How a two-helix minibinder meets a DUF3494 domain-containing protein

The target is a DUF3494 domain-containing protein from leotiomyceta, a fungal group; the family includes many ice-binding proteins. The binder is a small helical protein of 74 residues. Everything described here, structures and outcomes alike, is computed by a prediction model, not measured, and real binding may differ.

Target: MGLAKTFGVLSYTTLTSTGATVVTGSCGTCPGTAITGFPPGLCTVSTSAGGTAACNAEFACLTAYNTALSNPSTSALPSPNLGGITLPPGVYTFPTSAVTLSGTLTLNGTANPNGQFIFKITSTFASAANSKVVRINGAQACNVYFVVRSSATIGQASAMQGNVLAYASISASNAASNRGTWCALNGAVTLINNKLTAQTTCST

Starting design: SLEALRKRREEMKSDHTRTWDELLASELAEAAAKGASGSALAALRARYEKLKQASLKFIDDQIDFEEEELRRRQ

Here is the predicted structure of the unmutated complex.
Amino acid sequence: MGLAKTFGVLSYTTLTSTGATVVTGSCGTCPGTAITGFPPGLCTVSTSAGGTAACNAEFACLTAYNTALSNPSTSALPSPNLGGITLPPGVYTFPTSAVTLSGTLTLNGTANPNGQFIFKITSTFASAANSKVVRINGAQACNVYFVVRSSATIGQASAMQGNVLAYASISASNAASNRGTWCALNGAVTLINNKLTAQTTCST
Amino acid sequence: SLEALRKRREEMKSDHTRTWDELLASELAEAAAKGASGSALAALRARYEKLKQASLKFIDDQIDFEEEELRRRQ
């Protein structure tokens, strides 16, 4: 993630918030210059609308997106739904272009606490309302990657973990949350009363 | 269709080129107003050109992927 680690959210065109969104970290957009809804939203470290910091961070996200895609798949999952399963570190593919999370995805770091969880998604990602990603046995949010070749939609009160790197856009419904960084690499990020916490370092 | 993807690639690259060029013009104007040297302006232009080219390549890479997927389904 490089320079993007300190950002809770990065967009290409616009970053828009409705309500009392809190980003613990920085917020940015590049090459777009529109960040709206802050206030009443808050970015605790900084905002960068078309500035050097946002542009460097967006490029770091693009680099991470391409790097994650370059990893060969280690497992092809049998279902488009990530809910109800527990996974070790690995590079995962799916039987369909669109991937969903309904229920709970558990990420188990037992096999390698410093290992990566990479989800290669060839179209859209959608998390259902109240869905969540849970980390156990030393799994770290900074090592979780949802690599989405279209758009990501994060459902109401969905509790995500890790880096969501979407080619197009990221939209979050009311009260959705994340630990890590959301990057929209070619589109917008739209937020509604969300809590996003940047993960600057992996715990060891 | 492959023709639709070709048109989309051209439109996206044109739109994004315009966005990057507008951002650079604004950044150069601001730096010049603050007394930036000619060499500082040249370095700023070079940096934004690199970012612009990476963005345009990213569009090409994604459309290439979509074209390949469409061909596999024929």

The site on the target combines a helical stretch (Thr52, Cys55, Asn56, Phe59, Leu62, Tyr65, Asn66) with Cys30 on a strand and loop residues Tyr12, Pro31, Gly50, Thr122, Arg149, Tyr167, Leu185 and Asn186. Two binder helices cover it. Every change below is in the binder. "The reference" means the best design so far, at first the starting design, and a mutant replaces it only if predicted to bind better.

Q: On the binder's second helix, Ala54 packs against the target's Phe59, while Gln62 hydrogen-bonds to the target's Arg149 and rests on its Tyr167. Should A54G/Q62E go into the affinity-maturation round?

A: No; it is predicted to undermine binding badly. The model no longer places the binder with confidence, so no new contacts can be read. The two changes come together, so neither can be blamed alone. The reference stays.

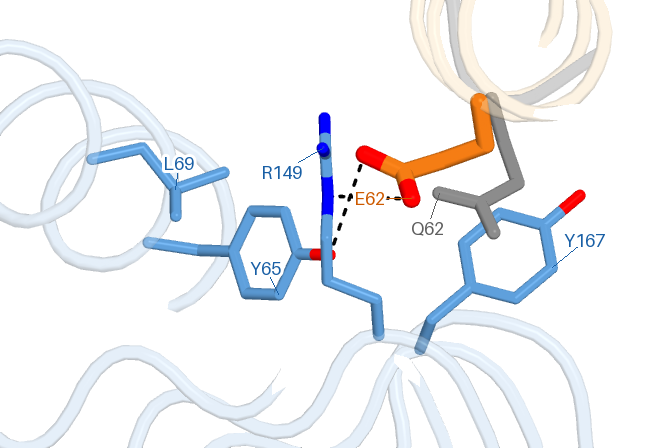
Q62E, with the target's Tyr65, Leu69, Arg149 and Tyr167; old side chain gray, new one orange, target residues blue. In every panel, a dashed line is a polar contact in that particular model; only those that persist from model to model count as bonds in the text.

Q: Leu23, on the first helix, packs against the target's Pro31 and Gly50, and Arg47, on the second, hydrogen-bonds to its Thr52. Does L23V/R47Q make this binder a better binder?

A: No, a far worse one, by prediction. The binder again loses its dependable placement. Valine is smaller than leucine and glutamine lacks arginine's charge, so both contacts may weaken, but the pair cannot be separated. The reference is unchanged.

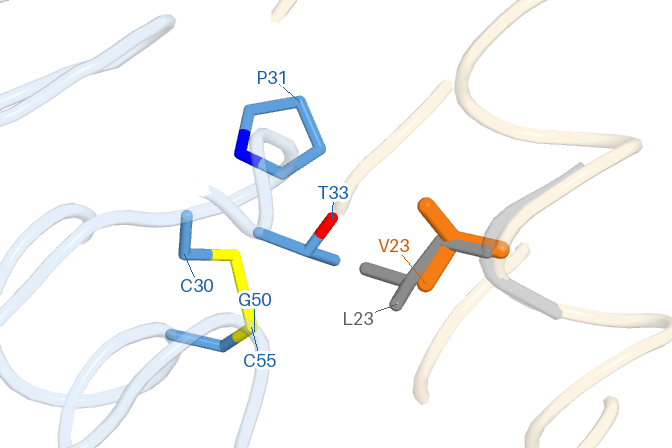
L23V laid onto the earlier design's pose, near the target's Cys30, Pro31, Thr33, Gly50 and Cys55.

Q: Leu51 packs against the target's Phe59, and Gln62 holds Arg149 and touches Tyr167. Can you please tell me, is the L51M/Q62N mutant better, worse, or the same as the reference for binding the target?

A: About the same, the model expects. Met51 now reaches the target's Cys55 and Asn56 as well as Phe59, while Asn62 keeps Tyr167 but drops the hydrogen bonds to Arg149. Perhaps the longer Met51 offsets the shorter Asn62. The reference stays.

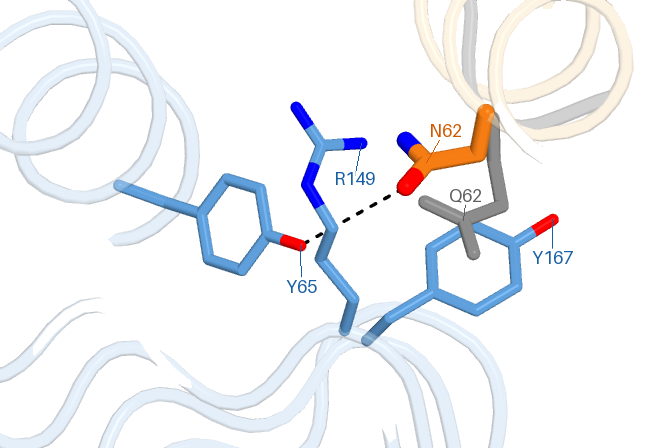
Q62N, with the target's Tyr65, Arg149 and Tyr167.

Q: Arg8 has no steady contact with the target, whereas Ala54 packs against its Phe59. Should R8N/A54K go into the affinity-maturation round?

A: No; it is predicted to undermine binding severely, with no trustworthy placement left. A long, charged lysine probably suits the greasy surroundings of Phe59 poorly, though R8N is not tested separately. The reference holds.

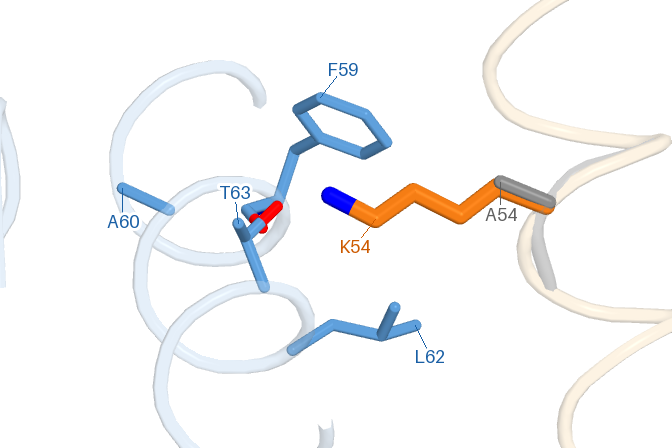
A54K laid onto the earlier design's pose, near the target's Phe59, Ala60, Leu62 and Thr63.

Q: Ser55 hydrogen-bonds to the target's Tyr12, and Phe58 packs among its Leu62, Tyr65, Tyr167 and Leu185. Does S55Q/F58L make this binder a better binder?

A: Yes, it does, and by a large margin in the prediction. Gln55 packs on the target's Tyr12 and hydrogen-bonds to Asn186 and the backbone of Leu185; Leu58 keeps all four of Phe58's contacts. Glutamine's longer polar side chain likely helps it reach more partners, though the share owed to each change is unknown. This mutant becomes the reference.

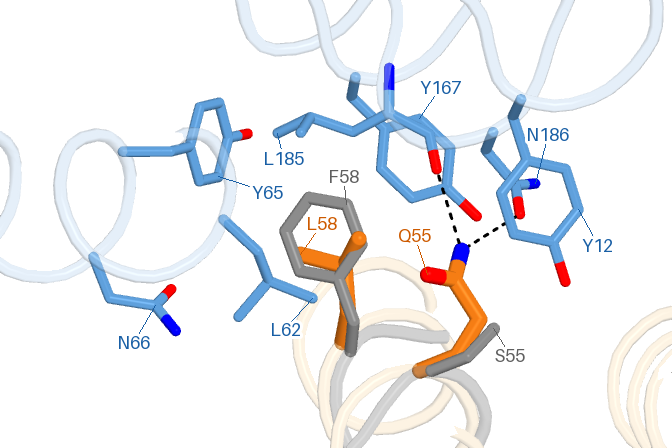
S55Q and F58L, with the target's Tyr12, Leu62, Tyr65, Asn66, Tyr167, Leu185 and Asn186.

Q: On the first helix, His16 packs on and hydrogen-bonds to the target's Tyr12; Trp20 does the same and also covers Cys30 and Pro31. Can you please tell me, is the H16Q/W20M mutant better, worse, or the same as the reference for binding the target?

A: Far worse, according to the model, which finds no reliable placement. Both changes remove an aromatic ring, a plausible loss beside Tyr12 and Pro31. The reference remains.

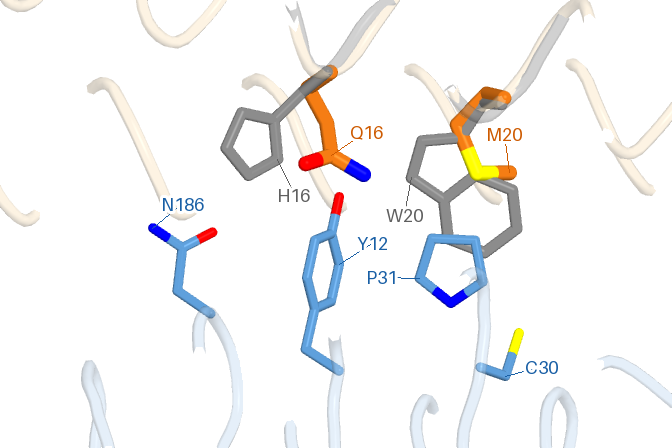
H16Q and W20M laid onto the earlier design's pose, near the target's Tyr12, Cys30, Pro31 and Asn186.

Q: Trp20 still spans the target's Tyr12, Cys30 and Pro31, and Arg47 packs on and hydrogen-bonds to its Thr52. Should W20I/R47T go into the affinity-maturation round?

A: No; it is expected to undermine binding greatly, and the interface cannot be placed confidently. Isoleucine is greasy but lacks tryptophan's ring and hydrogen-bonding group, a likely handicap. R47T may contribute too. The reference stays.

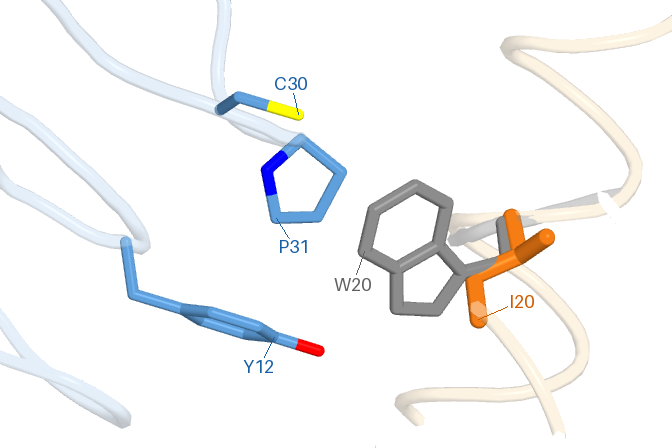
W20I laid onto the earlier design's pose, near the target's Tyr12, Cys30 and Pro31.

Q: Leu23 packs against the target's Pro31; Gln62 hydrogen-bonds to the backbone of its Arg149 and packs on Tyr167. Does L23N/Q62E make this binder a better binder?

A: No, a far worse one, the model predicts, despite apparently richer contacts. Asn23 hydrogen-bonds to the backbone of the target's Pro31, and Glu62 forms a salt bridge with Arg149 and a hydrogen bond to Tyr65. Arg47 loses Thr52, but the contacts do not really explain so large a drop. The reference stands.

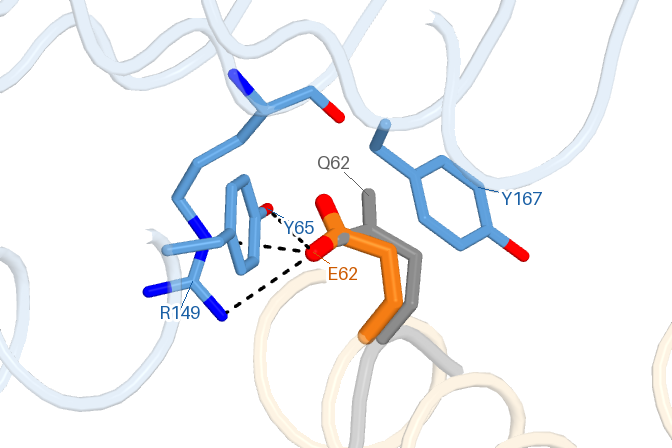
Q62E, with the target's Tyr65, Arg149 and Tyr167.

Q: Trp20 packs on and hydrogen-bonds to the target's Tyr12, and Gln55 links Tyr12, Leu185 and Asn186. Can you please tell me, is the W20F/Q55R mutant better, worse, or the same as the reference for binding the target?

A: Far worse, by prediction, with no clear placement. Phenylalanine keeps a ring but not tryptophan's size or hydrogen-bonding group, and arginine adds charge; either could matter. The reference is kept.

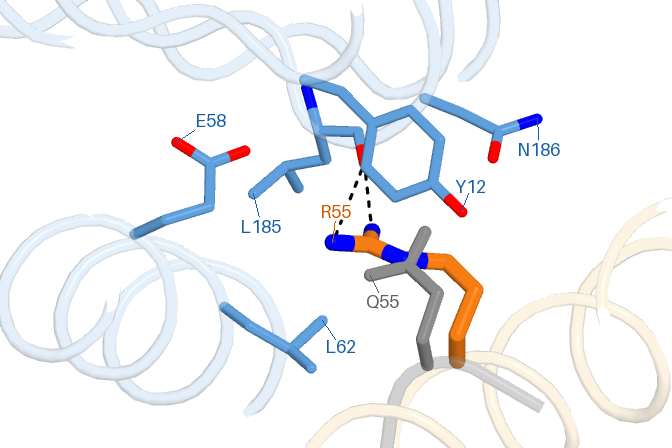
Q55R, with the target's Tyr12, Glu58, Leu62, Leu185 and Asn186.

Q: Trp20 covers the target's Cys30 and Pro31 beside Tyr12, while Tyr48 only grazes its Gly50, Thr52 and Cys55. Should W20K/Y48A go into the affinity-maturation round?

A: No; it is predicted to undermine binding heavily, and the model cannot settle the binder on the site. Lysine swaps a broad aromatic surface for a charged chain, the likelier problem given Tyr48's light contacts. The reference does not move.

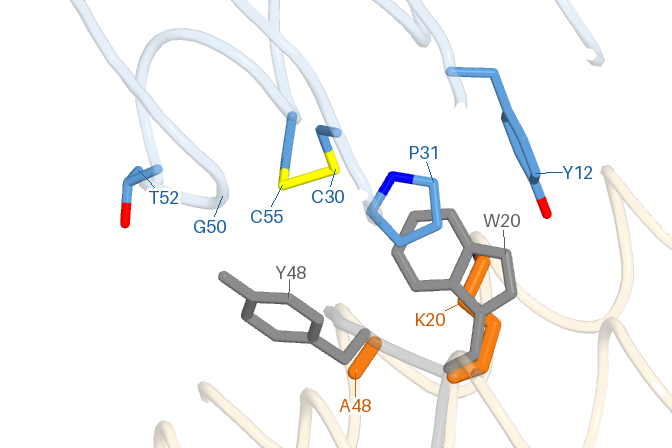
W20K and Y48A laid onto the earlier design's pose, near the target's Tyr12, Cys30, Pro31, Gly50, Thr52 and Cys55.

Q: Lys50 and Leu51, neighbors on the second helix, both pack against the target's Phe59. Does K50M/L51M make this binder a better binder?

A: Yes, it does, plainly so in the prediction. Met50 stays on the target's Phe59, and Met51 adds Cys55 and Asn56, even though Arg47 gives up Thr52. Replacing a charge with a greasy side chain beside Phe59 probably helps, but the changes are not separated. This mutant is the new reference.

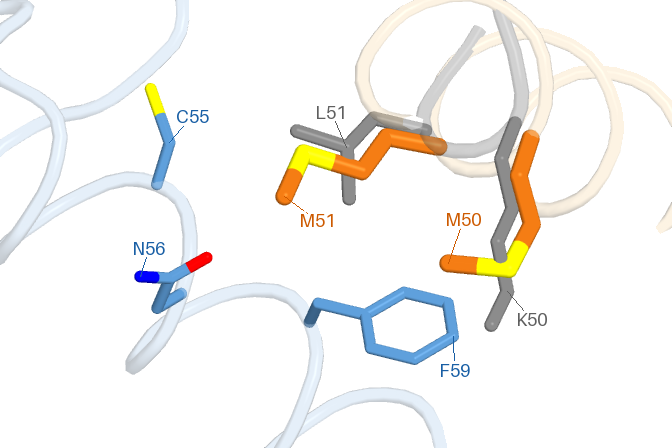
K50M and L51M, with the target's Cys55, Asn56 and Phe59.

Q: His16 packs on and hydrogen-bonds to the target's Tyr12, and Ala54 touches its Phe59 and Leu62. Can you please tell me, is the H16K/A54G mutant better, worse, or the same as the reference for binding the target?

A: About the same, in the model's view. Lys16 hydrogen-bonds to the target's Tyr12 and Asn186, but Gln55 loses its bonds to Leu185 and Asn186. Gly54 only brushes Leu62. Gains and losses may cancel. The reference stays.

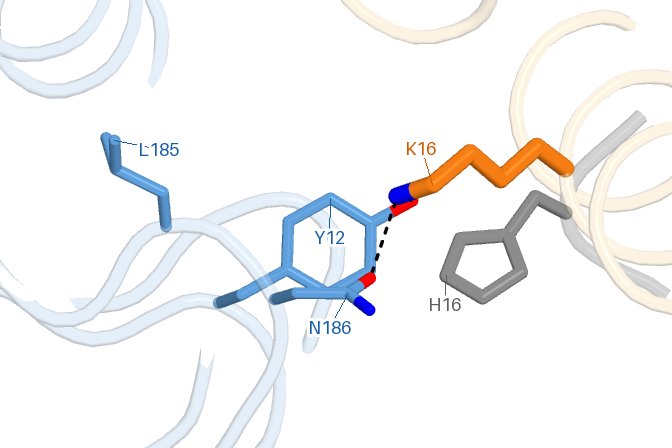
H16K, with the target's Tyr12, Leu185 and Asn186.

Q: Ala54 packs on the target's Phe59 and Leu62, and Ile59 lightly touches its Tyr167 and Asn186. Should A54D/I59K go into the affinity-maturation round?

A: No; it is predicted to undermine binding. Lys59 packs on and hydrogen-bonds to the target's Tyr12, but His16 loses that residue and Trp20 loses Cys30. Asp54 also puts a charge beside greasy Phe59, a probable cost. The reference remains.

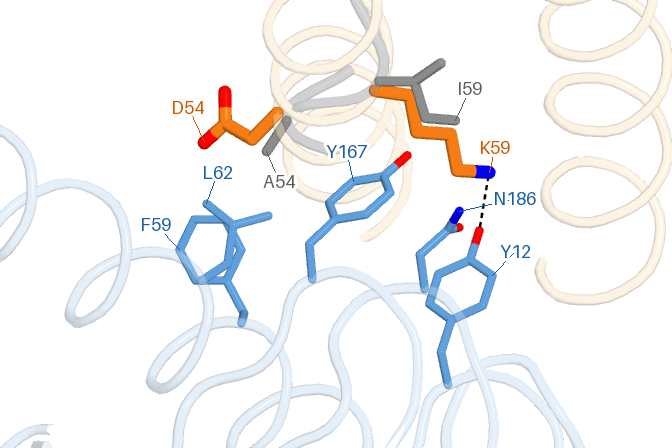
A54D and I59K, with the target's Tyr12, Phe59, Leu62, Tyr167 and Asn186.

Q: Ala54 packs on the target's Phe59 and Leu62; Gln62 bonds to the backbone of Arg149 and packs on Tyr167. Does A54G/Q62M make this binder a better binder?

A: No, a far worse one, by prediction. Met62 packs on the target's Arg149 and Tyr167 but cannot replace the side-chain hydrogen bond. A54G sits harmlessly beside H16K in this same reference, so suspicion falls on Q62M. The reference stays.

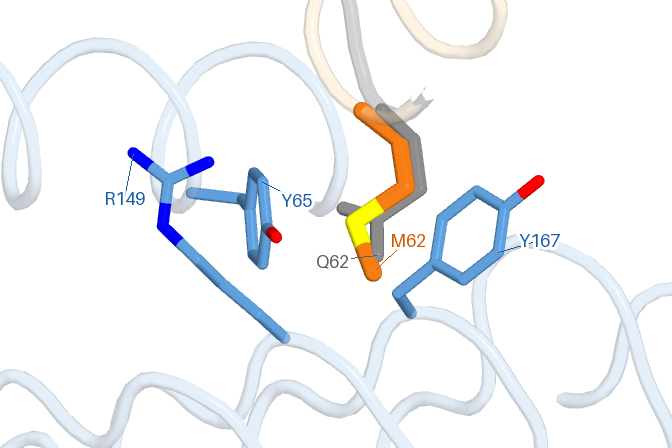
Q62M, with the target's Tyr65, Arg149 and Tyr167.

Q: Ala54 packs on the target's Phe59 and Leu62, and Ile59 grazes Tyr167 and Asn186. Can you please tell me, is the A54G/I59V mutant better, worse, or the same as the reference for binding the target?

A: About the same, the model suggests. Gly54 barely meets the target's Leu62, and Val59 grazes the same residues as Ile59. Both changes only trim small greasy side chains, which the site seems to tolerate. The reference is unchanged.

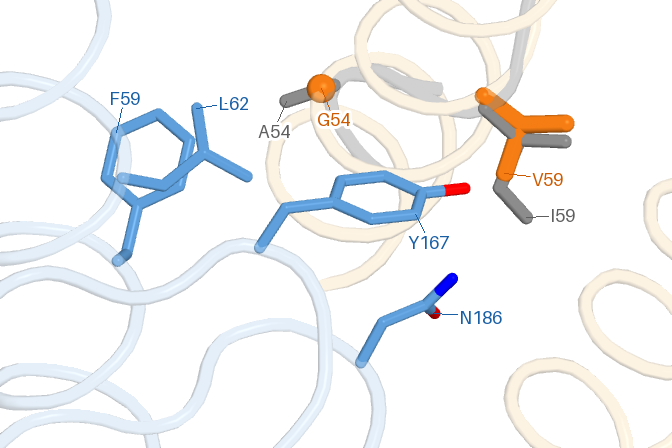
A54G and I59V, with the target's Phe59, Leu62, Tyr167 and Asn186.

Q: Met50 packs on the target's Phe59, and Leu58 sits against its Leu62, Tyr65 and Tyr167. Should M50F/L58N go into the affinity-maturation round?

A: No; it is predicted to undermine binding drastically. Phe50 keeps the target's Phe59, but Asn58 loses Tyr65. A polar side chain probably fits this greasy pocket poorly, though M50F is not cleared. The reference holds.

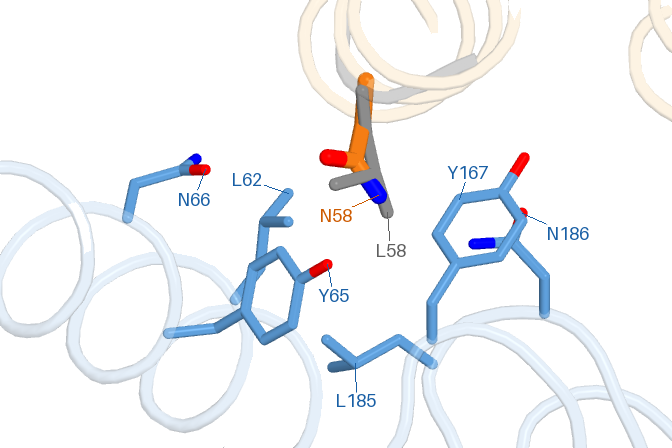
L58N, with the target's Leu62, Tyr65, Asn66, Tyr167, Leu185 and Asn186.

Q: Thr19 packs on the target's Pro31, and Gln62 bonds to the backbone of Arg149 while resting on Tyr167. Does T19M/Q62F make this binder a better binder?

A: No, a far worse one, in the prediction. Met19 keeps the target's Pro31 and Phe62 keeps Tyr167, but the bond to Arg149 goes, as do Gln55's bonds to Leu185 and Asn186. Losing polar partners is a likely reason. The reference stays.

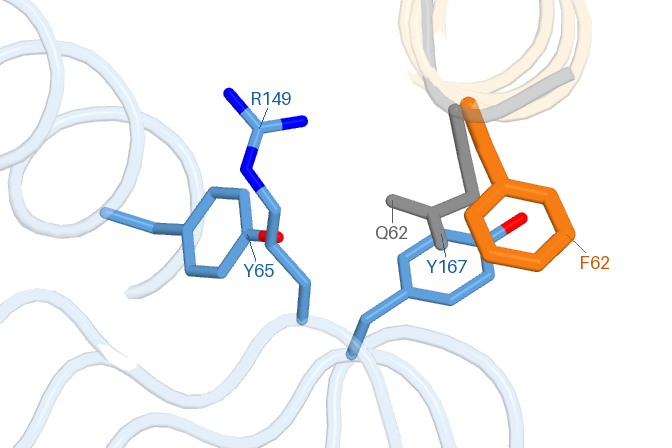
Q62F, with the target's Tyr65, Arg149 and Tyr167.

The overall best is therefore the starting design carrying S55Q/F58L and K50M/L51M, predicted to bind far better than the start.

Final design: SLEALRKRREEMKSDHTRTWDELLASELAEAAAKGASGSALAALRARYEMMKQAQLKLIDDQIDFEEEELRRRQ

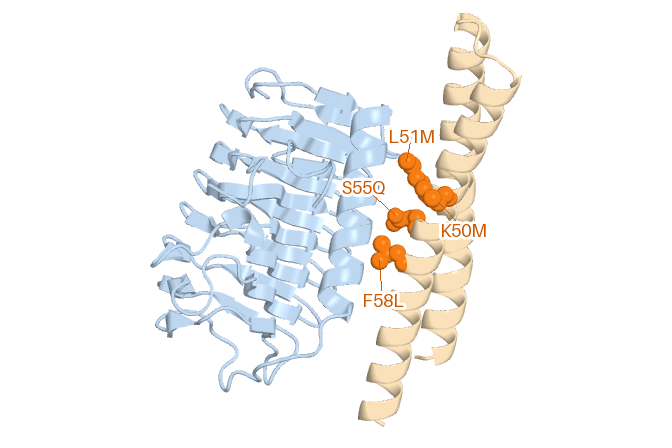
The whole final complex, target pale blue and binder pale orange, with side chains that differ from the start as orange spheres.

What does this target want from a binder? The predictions favor tryptophan at 20, against the target's Tyr12, Cys30 and Pro31: methionine, isoleucine, phenylalanine and lysine all appear in far worse mutants, though always with a second change. They favor greasy side chains at 50, 51 and 58, facing the target's Phe59, Cys55 and the Leu62/Tyr65/Tyr167 pocket; leucine at 58 looks safer than asparagine. At 54, alanine or glycine seems acceptable, while lysine and aspartate appear only in losing pairs.

Polar contacts matter at the edges. Glutamine at 55 suits the target's Tyr12, Leu185 and Asn186. Glutamine at 62 is the safest choice near Arg149: asparagine passes alongside L51M, but glutamate, methionine and phenylalanine all accompany large losses, and glutamate does so even with a salt bridge. Leucine at 23 and arginine at 47 are best kept, since their replacements fare badly, though never alone. Position 16 accepts lysine in one neutral pair. Above all, the predictions advise against trusting a new contact by itself: several mutants gain one and still fall behind.